# Side-chain substitutions in an antibody Fv modelled against a Rhizobium DUF982 protein

A helical tyrosine, met by both antibody chains, was the most distinctive residue of the site studied here. It belonged to the target, a DUF982 domain-containing protein from Rhizobium, and the binder was an antibody Fv. All structures and outcomes were computed rather than measured, each effect being judged by comparing one predicted interface with another.

Target sequence: MLARTGKNGALEFIGTAEEALRKLRSNWPRPGPAFALAVESCQDVVRSWAPSYLARIAFEEAVREAGLHP

Starting Fv: VH: QVQLQQPGAELVKPGASVKLSCKASGYTYTNYAMNWVKQRPGQGLEWIGNVVTFFRRTNYNEKFKNKATLTVDTSSSTAYMQLSSLTSDDSAFYYCVRTDRVGLQYWGQGTLVTVSA VL: EIVMTQAAPSVPVTPGESVSISCRSSKSLLDNDGYIALNWFLQRPGQSPQLLIYRVSNRASGVPDRFSGSGSETAFTLRTSRVEAEDVGVYYCMQQVEFPFTFGSGTKLELK

Structure prediction before any mutation:
């Protein structure tokens, strides 16, 4: 997905749970309920414990929650 | 232990609507999806759609987009599927199936919907 | 939509025999995270389906070790050794990579 997670809010493509998790753990603006669930869900995918689509949806919502959507 | 409770049967008339329930109990993770699966007697399985319950996001199989409406009531841990404009082709077992850490691990016992004049 | 093909509608077996059930997908089931989201289910007569295998080769909790799965991005096999009476039923493969999720048509395992 595309998100404004780049330097100075530049758009980046984020295609994996591992990439998403690195962004979530890097000084995330406006952490909230979607952020918390995205961290947990992306961790679960990286650990081979959960379906990828659930983490993708949670990350999309965390991006929206933080105002980082395109 | 996670359990999904569904009513055993629903008898309905052609042209009517029915709302099927699926009540979850036991341990649950927050980020899960409730899926609905159709099976006509003696036939195979069709995925209708799901709801990702925390975000109330729905994903429909296009084949069922104008037939089924998926909702959730998180306060009662109950998912619902409403089937509209019922015909004999809608007579089937309907399963709720929860996806969380392992995937489609938890299946309800299914509701047999019979559409009869 | 990804088409899942189980070419054999039924497989007759004698108790104690080993059996393999095949499934093919019309598209690679490899996702962006490097997992292959192919699942196997057994539906015994009069019961709801039961998950046997997830992500090609992982047995679900409580599933006997005589069941195993293998495969590649588009071709998959479920094996069961020393078939028992409780193994009778219909076996379905399913992809969980992209919407709509799709099942194979099923392979019925029957005692001779």
């Amino acid at each position: 997905m595309l998100a404004r997670t780049g330097k100075n809010g530049a758009l980046e493509f984020i295609g994996t749970a591992e990439e998403a998790l690195r962004k979530l753990r890097s000084n995330w603006p406006r952490p909230g309920p979607a952020f918390a669930l995205a961290v947990e869900s992306c961790q679960d995918v990286v650990r081979s414990w959960a379906p990828s689509y659930l983490a993708r949806i949670a990350f999309e919502e965390a991006v929206r929650e933080a105002g980082l959507h395109p | 232990q996670v359990q999904l409770q569904q009513p055993g049967a629903e008898l309905v008339k052609p042209g009517a609507s029915v709302k099927l329930s699926c009540k979850a109990s036991g341990y649950t993770y927050t980020n899960y999806a409730m899926n609905w699966v159709k099976q006509r007697p003696g036939q195979g399985l069709e995925w209708i759609g799901n709801v990702v319950t925390f975000f109330r996001r729905t994903n429909y199989n296009e084949k069922f987009k104008n037939k089924a409406t998926l909702t959730v009531d998180t306060s009662s841990s109950t998912a619902y599927m409403q089937l509209s404009s019922l015909t004999s082709d809608d007579s089937a077992f309907y399963y709720c199936v929860r996806t969380d850490r392992v995937g489609l691990q938890y299946w309800g016992q299914g509701t047999l919907v019979t559409v009869s004049a | 939509e990804i088409v899942m093909t189980q070419a054999a509608p039924s497989v007759p077996v004698t108790p104690g025999e080993s059996v393999s059930i095949s499934c093919r997908s019309s598209k690679s089931l490899l996702d962006n995270d490097g997992y292959i989201a192919l699942n196997w289910f057994l539906q015994r007569p009069g019961q709801s389906p039961q998950l046997l295998i997830y992500r090609v080769s992982n047995r679900a909790s409580g599933v006997p070790d005589r069941f195993s799965g293998s495969g590649s991005e588009t071709a998959f096999t479920l094996r069961t050794s020393r078939v028992e009476a409780e193994d009778v039923g219909v076996y379905y493969c399913m992809q969980q990579v992209e919407f709509p999720f799709t099942f194979g048509s099923g392979t019925k395992l029957e005692l001779k």

Numbering runs sequentially along each chain, without an antibody numbering scheme. Binder residues are labelled heavy or light, and unlabelled residues belong to the target.

In the starting model, CDR-L3 and parts of the heavy chain surrounded Tyr53. CDR-H1 and CDR-H2 lay against helices bearing Leu37, Leu54 and Ile57, while CDR-L1 and CDR-L2 made hydrogen bonds around the Ser48 loop. Each candidate was built from, and compared with, the best design so far, called the incumbent.

## 1. Heavy N31L and light Q96D

With heavy N31L and light Q96D, the modelled interface improved. In CDR-H1, heavy Asn31 had packed against Leu37 and Leu54 and hydrogen-bonded to Ser41 and the Leu54 backbone. The leucine kept only the Leu54 packing. In CDR-L3, light Asp96 gave up the glutamine's contact with Tyr53, and heavy Thr99 also lost its hydrogen bond to that ring. These losses did not explain the gain, although heavy Arg57 no longer lay near the like charge of Arg64. Both substitutions were carried forward.

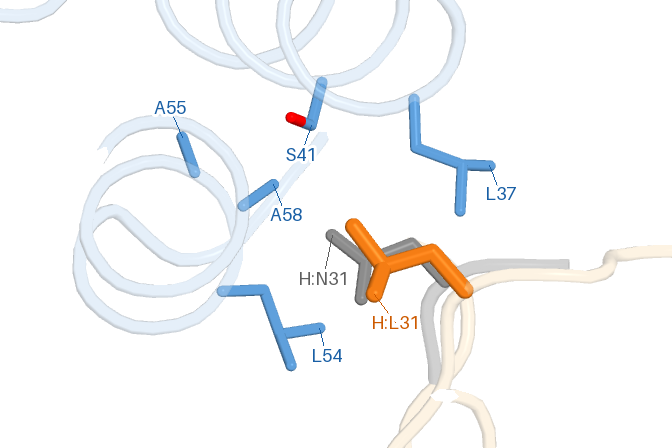
Heavy N31L near Leu37, Ser41 and Leu54, with the old side chain gray, the new one orange and target residues blue. Only one of the repeated predictions is pictured each time, with dashes for its possible hydrogen bonds; the description keeps to bonds found in a majority of the models.

## 2. Heavy L31N and heavy G103P

Heavy L31N with heavy G103P scored about level with the incumbent, which stayed. The restored asparagine regained its hydrogen bonds to Ser41 and the Leu54 backbone. In CDR-H3, the proline packed against Pro51, which glycine had only grazed, while heavy Thr30 left Leu37. Either the effects were small or they cancelled.

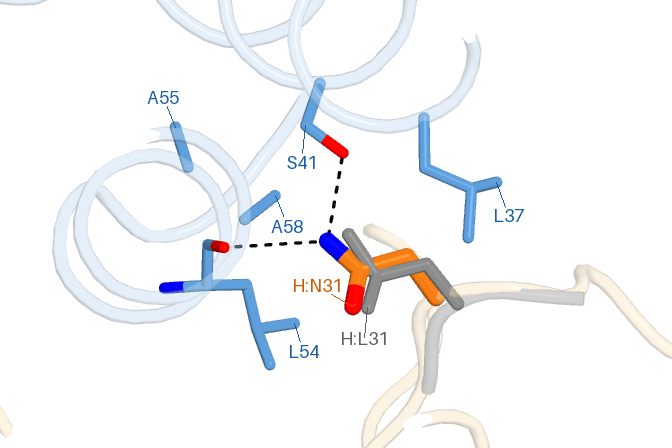
Heavy L31N beside Leu37, Ser41 and Leu54.

## 3. Heavy T30S and light D33Y

The modelled interface deteriorated sharply with heavy T30S and light D33Y. Lacking threonine's methyl group, heavy Ser30 scarcely reached Leu37. In CDR-L1, light Asp33 had hydrogen-bonded to Ser52 and the Ala17 backbone, whereas the tyrosine only packed against these residues, Thr16 and Val45. A bulky ring probably substituted poorly for a compact hydrogen-bond acceptor, although the serine may have shared the cost.

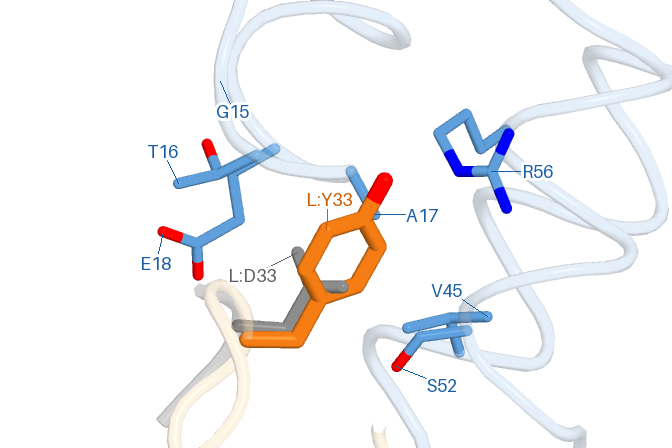
Light D33Y among Thr16, Ala17, Val45 and Ser52.

## 4. Heavy R101Y and light R55H

Heavy R101Y with light R55H scored far below the incumbent. Heavy Arg101, in CDR-H3, had formed salt bridges with Glu40 and Asp44, which the tyrosine exchanged for packing on Trp49. In CDR-L2, the shorter histidine lost the hydrogen bonds from light Arg55 to the Ser48 and Ala50 backbone. New packing by heavy Val102 on Ala50 and Pro51 apparently could not compensate for removing two long polar side chains.

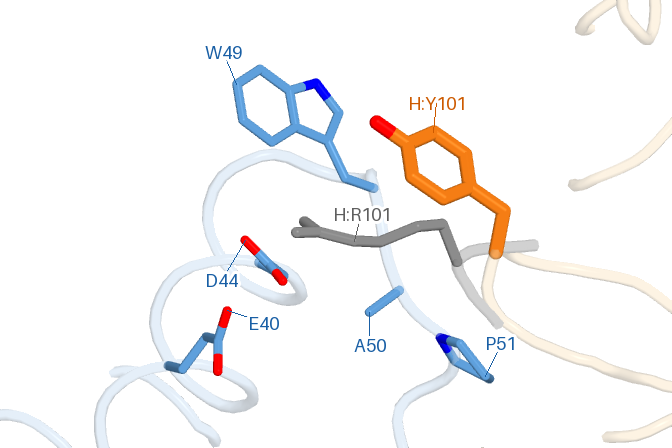
Heavy R101Y with Glu40, Asp44 and Trp49.

## 5. Light N32D and light F101K

Light N32D with light F101K was computed to be strongly unfavorable. Light Asp32, in CDR-L1, gained a salt bridge with Arg56, where asparagine had merely brushed Gly15 and Thr16. However, the lysine in CDR-L3 all but lost the phenylalanine's packing on Tyr53, and heavy Ala33 lost that contact too. Placing a flexible, charged side chain in the tyrosine's aromatic surroundings was the likelier cause.

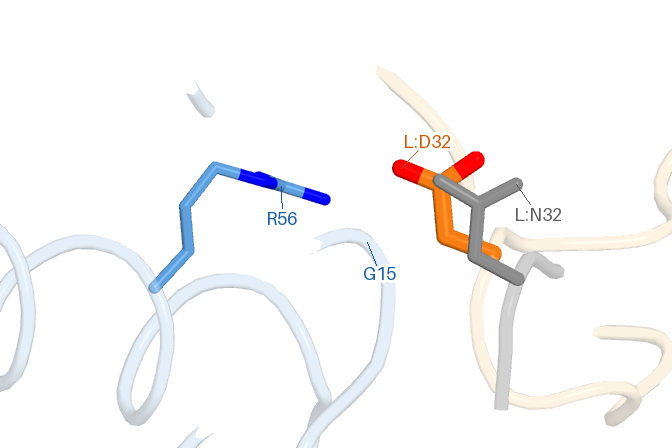
Light N32D beside Gly15 and Arg56.

## 6. Heavy G103D

Heavy G103D alone left the modelled interface essentially unchanged and was not retained. The aspartate packed against Pro51 and Tyr53 and hydrogen-bonded to the latter. Meanwhile, heavy Leu31 left Leu54 and heavy Ala33 left Tyr53, so the new contacts may simply have displaced old ones.

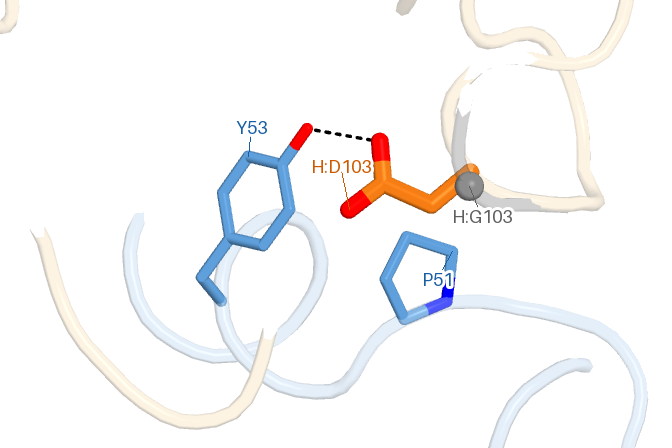
Heavy G103D next to Pro51 and Tyr53.

## 7. Light D31P and light F101V

The candidate bearing light D31P and light F101V scored below the incumbent. Proline could not reproduce the hydrogen bond from light Asp31 to Ser52, and neighboring light Asp33 lost its own bond to that serine. Valine, although hydrophobic, appeared too short to reach Tyr53. Either loss could have accounted for the decline.

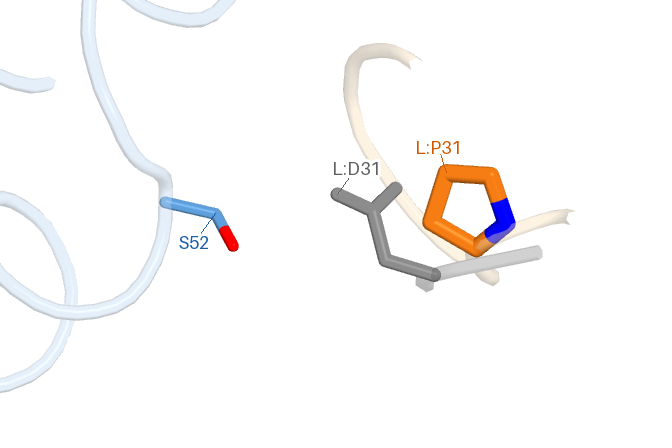
Light D31P near Ser52.

## 8. Heavy F55L

With heavy F55L alone, the modelled interface deteriorated. Like the phenylalanine, this CDR-H2 leucine packed against Ala34, Leu37, Ala58 and Glu61, and it added Ile57. However, heavy Phe54 came away from Pro33 and Leu37, and heavy Arg101 lost its salt bridge with Asp44. The broad, flat ring may therefore have helped to seat the surrounding loops in a way leucine could not.

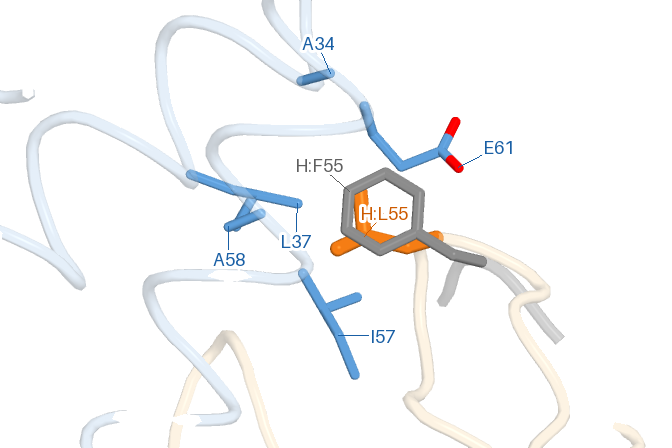
Heavy F55L among Ala34, Leu37, Ile57, Ala58 and Glu61.

## 9. Heavy F55V and heavy R101Y

Combining heavy F55V with heavy R101Y was computed to be highly unfavorable. The small valine retained only Glu61, abandoning Ala34, Leu37 and Ala58. The tyrosine again forfeited the salt bridges with Glu40 and Asp44, and this time only skimmed Trp49, Ala50 and Pro51. Both CDR-H2 and CDR-H3 thus lost contacts with little in return.

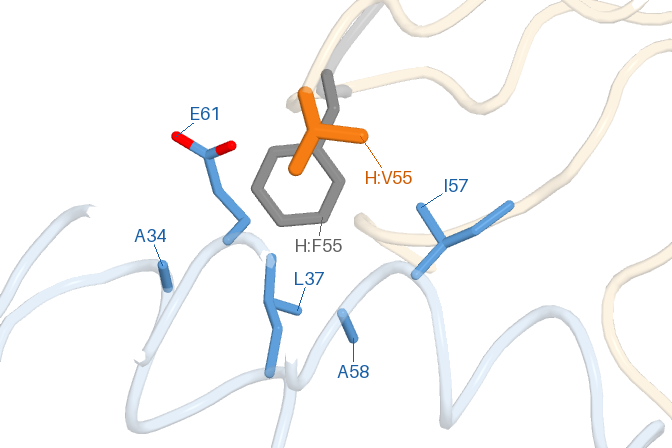
Heavy F55V with Ala34, Leu37, Ala58 and Glu61.

## 10. Heavy F54M and light Y35V

Heavy F54M with light Y35V scored below the incumbent. The methionine in CDR-H2 held Leu37 but lost Pro33. In CDR-L1, light Tyr35 had both packed against Val45 and hydrogen-bonded to its backbone, and valine, lacking the reach and the hydroxyl, did neither. Contacts gained elsewhere with Ala50 and Tyr53 did not make up the difference.

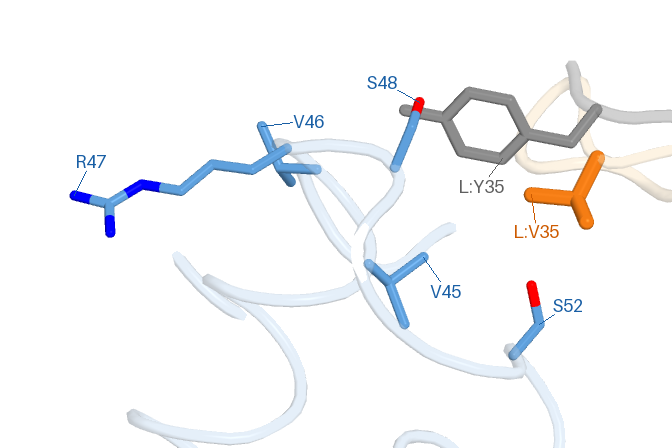
Light Y35V near Val45, Ser48 and Ser52.

## 11. Heavy Y32N and heavy T99V

The modelled interface improved with heavy Y32N and heavy T99V. Position 32 of CDR-H1 had only marginal contact with Leu54 before and after, and the CDR-H3 valine loosened the threonine's packing on Pro51. The new contacts arose elsewhere, as heavy Leu31 reached Ala58 and heavy Arg101 packed against Glu40 and Ser41. This suggested an indirect effect on loop placement. The candidate became the incumbent.

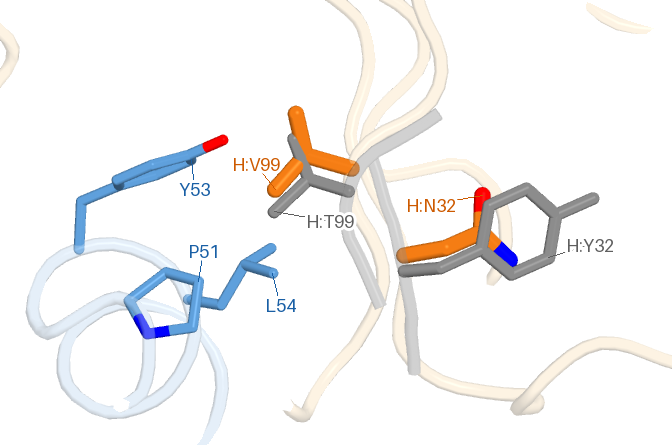
Heavy T99V and Y32N with Pro51, Tyr53 and Leu54.

## 12. Light E98D

Light E98D was computed to be roughly neutral and was not adopted. Neither acid made a persistent target contact from this CDR-L3 position, so shortening the side chain while keeping its charge presumably mattered little.

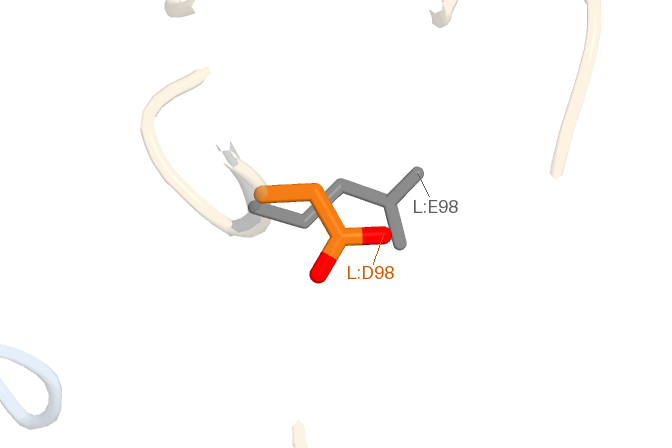
Light E98D, with no target residue close enough to be drawn.

## 13. Heavy L31N and heavy V99T

Reverting two positions, through heavy L31N and heavy V99T, scored about the same as the incumbent, which stayed. The asparagine recovered Leu37 and its hydrogen bonds but gave up Ala58, while the threonine stayed as peripheral as the valine. Heavy Asn50 gained a hydrogen bond to Tyr53, and heavy Arg101 traded Glu40 for Trp49. The tie hinted that the earlier gains owed more to light Q96D and heavy Y32N, though neither was tested alone.

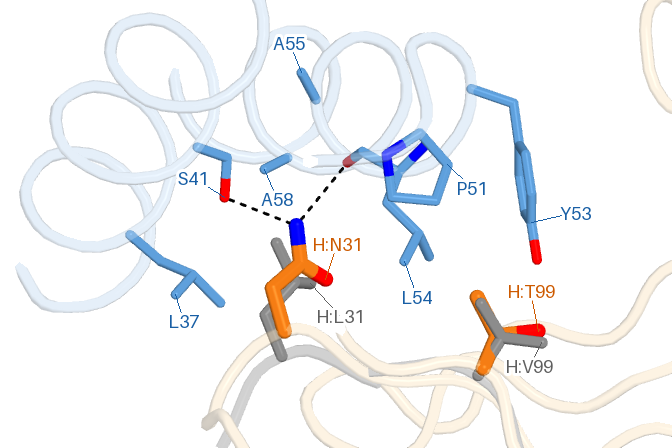
Heavy L31N and V99T with Leu37, Ser41, Pro51, Tyr53 and Leu54.

## 14. Heavy F55V and heavy R101N

With heavy F55V and heavy R101N, the modelled interface deteriorated severely. The valine again packed only against Glu61. The short, uncharged asparagine lost the arginine's contacts with Glu40, Ser41 and Asp44, serving no better than tyrosine had. Because heavy Arg101 was never replaced alone, its share of these declines remained uncertain.

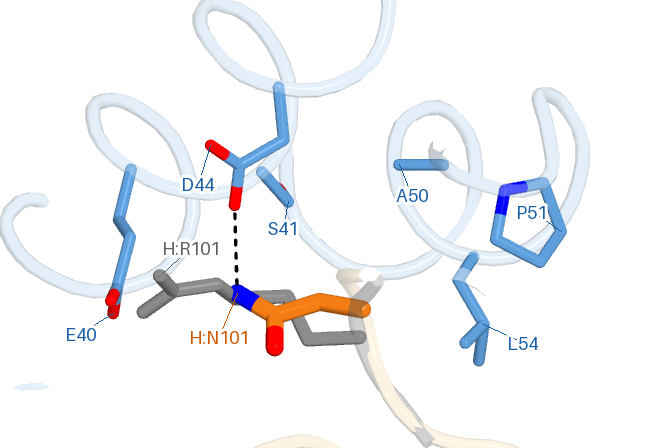
Heavy R101N near Glu40, Ser41 and Asp44.

## 15. Heavy G103D

Heavy G103D, now made on the background carrying heavy Asn32 and Val99, scored above the incumbent and was retained. The aspartate itself made no lasting target contact. Instead, heavy Val102 packed against Trp49 and formed a backbone-to-backbone hydrogen bond with it, while heavy Arg101 moved from Glu40 and Ser41 onto the same tryptophan. Replacing the flexible glycine probably favored a different CDR-H3 conformation. Since the same substitution had earlier been neutral, its benefit appeared to depend on its neighbors.

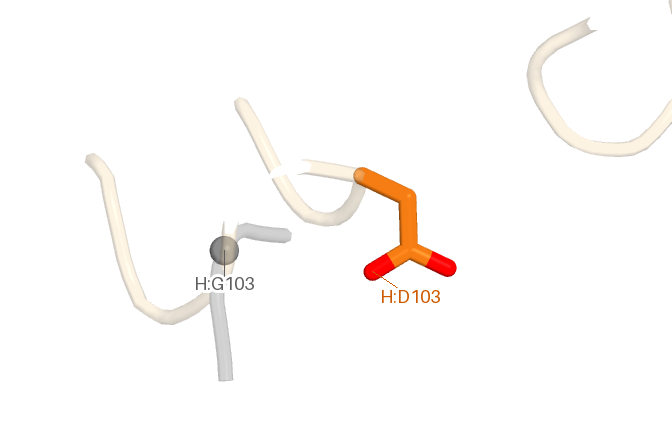
Heavy G103D, with the old binder laid onto the new pose and no target residue close enough to be drawn.

## 16. Heavy N32G and light Y35T

Heavy N32G with light Y35T was computed to be unfavorable. The glycine, like the asparagine, hardly met Leu54. Light Tyr35 had packed against Val45 and Ser48 and hydrogen-bonded to the backbone of Val45, Val46 and Ser48, but threonine only grazed Ser48. Light Asp33 also lost its bond to Ala17. As with valine, a short side chain seemed unable to span the gap, even with a hydroxyl, though the glycine may have contributed.

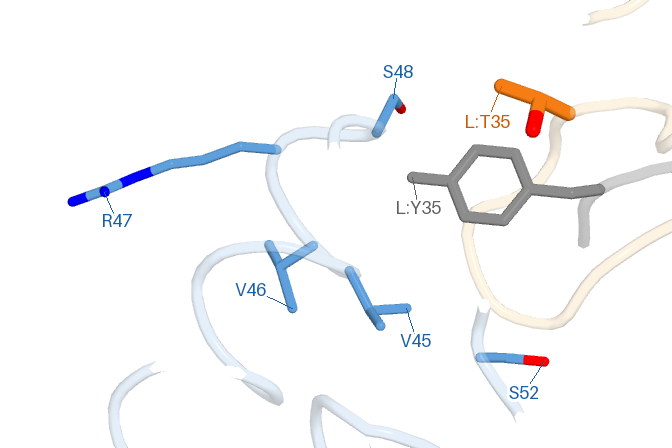
Light Y35T beside Val45, Val46 and Ser48.

## 17. Heavy F54A and heavy R57K

Heavy F54A with heavy R57K left the modelled interface about as good as before, and the incumbent stayed. The alanine surrendered the packing on Pro33 and Leu37. Also in CDR-H2, the lysine lost the arginine's packing on Ile57 and salt bridges with Glu60 and Glu61, but escaped the like charges of Arg56 and Arg64, which may have offset the loss. Tolerance of alanine at heavy position 54 suggested that light Y35V had driven the decline in candidate 10.

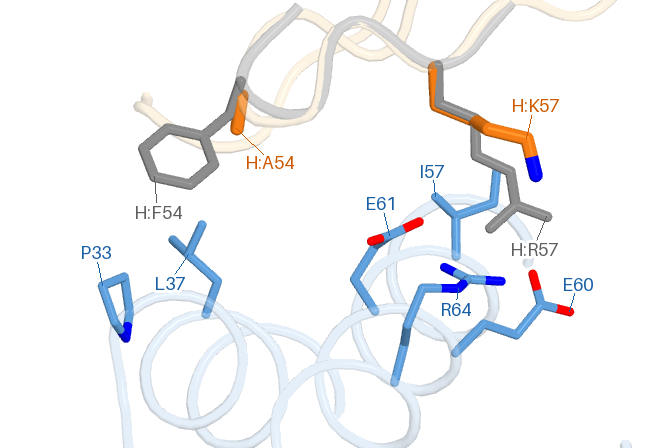
Heavy R57K and F54A with Pro33, Leu37, Ile57, Glu60, Glu61 and Arg64.

## The best design and the target's preferences

The best design was candidate 15, carrying heavy N31L, Y32N, T99V and G103D with light Q96D. It scored far above the starting Fv, and its interface was predicted with confidence.

Final Fv: VH: QVQLQQPGAELVKPGASVKLSCKASGYTYTLNAMNWVKQRPGQGLEWIGNVVTFFRRTNYNEKFKNKATLTVDTSSSTAYMQLSSLTSDDSAFYYCVRVDRVDLQYWGQGTLVTVSA VL: EIVMTQAAPSVPVTPGESVSISCRSSKSLLDNDGYIALNWFLQRPGQSPQLLIYRVSNRASGVPDRFSGSGSETAFTLRTSRVEAEDVGVYYCMQDVEFPFTFGSGTKLELK

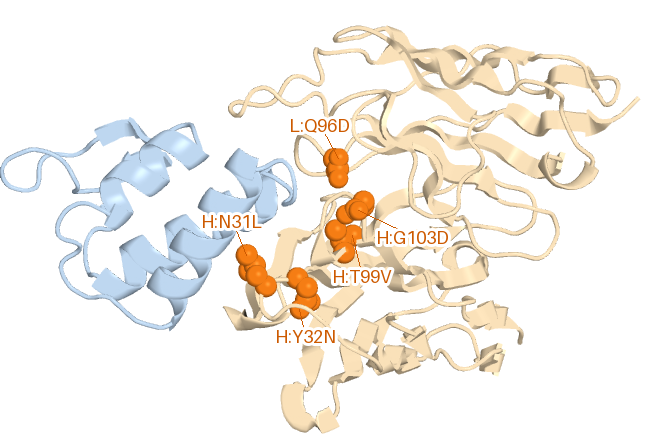
The final complex, with the target pale blue, the binder pale orange and side chains that differ from the start as orange spheres.

The predictions favored aromatic side chains at heavy 55, against Ala34, Leu37 and Ala58, and at light 101, which packed on Tyr53 alongside light Phe99. Around Ser52 and the Ser48 loop, they favored hydrogen bonding from light Asp31, Asp33, Tyr35 and Arg55. Arginine was preferred at heavy 101, although it ended against Trp49 without its salt bridges, so charge pairing alone did not explain the preference. Of these positions, only heavy 55 was tested in isolation.

Heavy 31, 54, 57 and 99 and light 98 appeared more tolerant. The computed gains came with little new contact from the substituted residues themselves, as when heavy Asp103 accompanied a closer fit of CDR-H3 to Trp49. The changes to avoid, according to the models, were shrinking the aromatics at heavy 55, light 35 and light 101, placing lysine against Tyr53, and trading the polar contacts of light Asp33, light Arg55 or heavy Arg101 for rings or shorter side chains.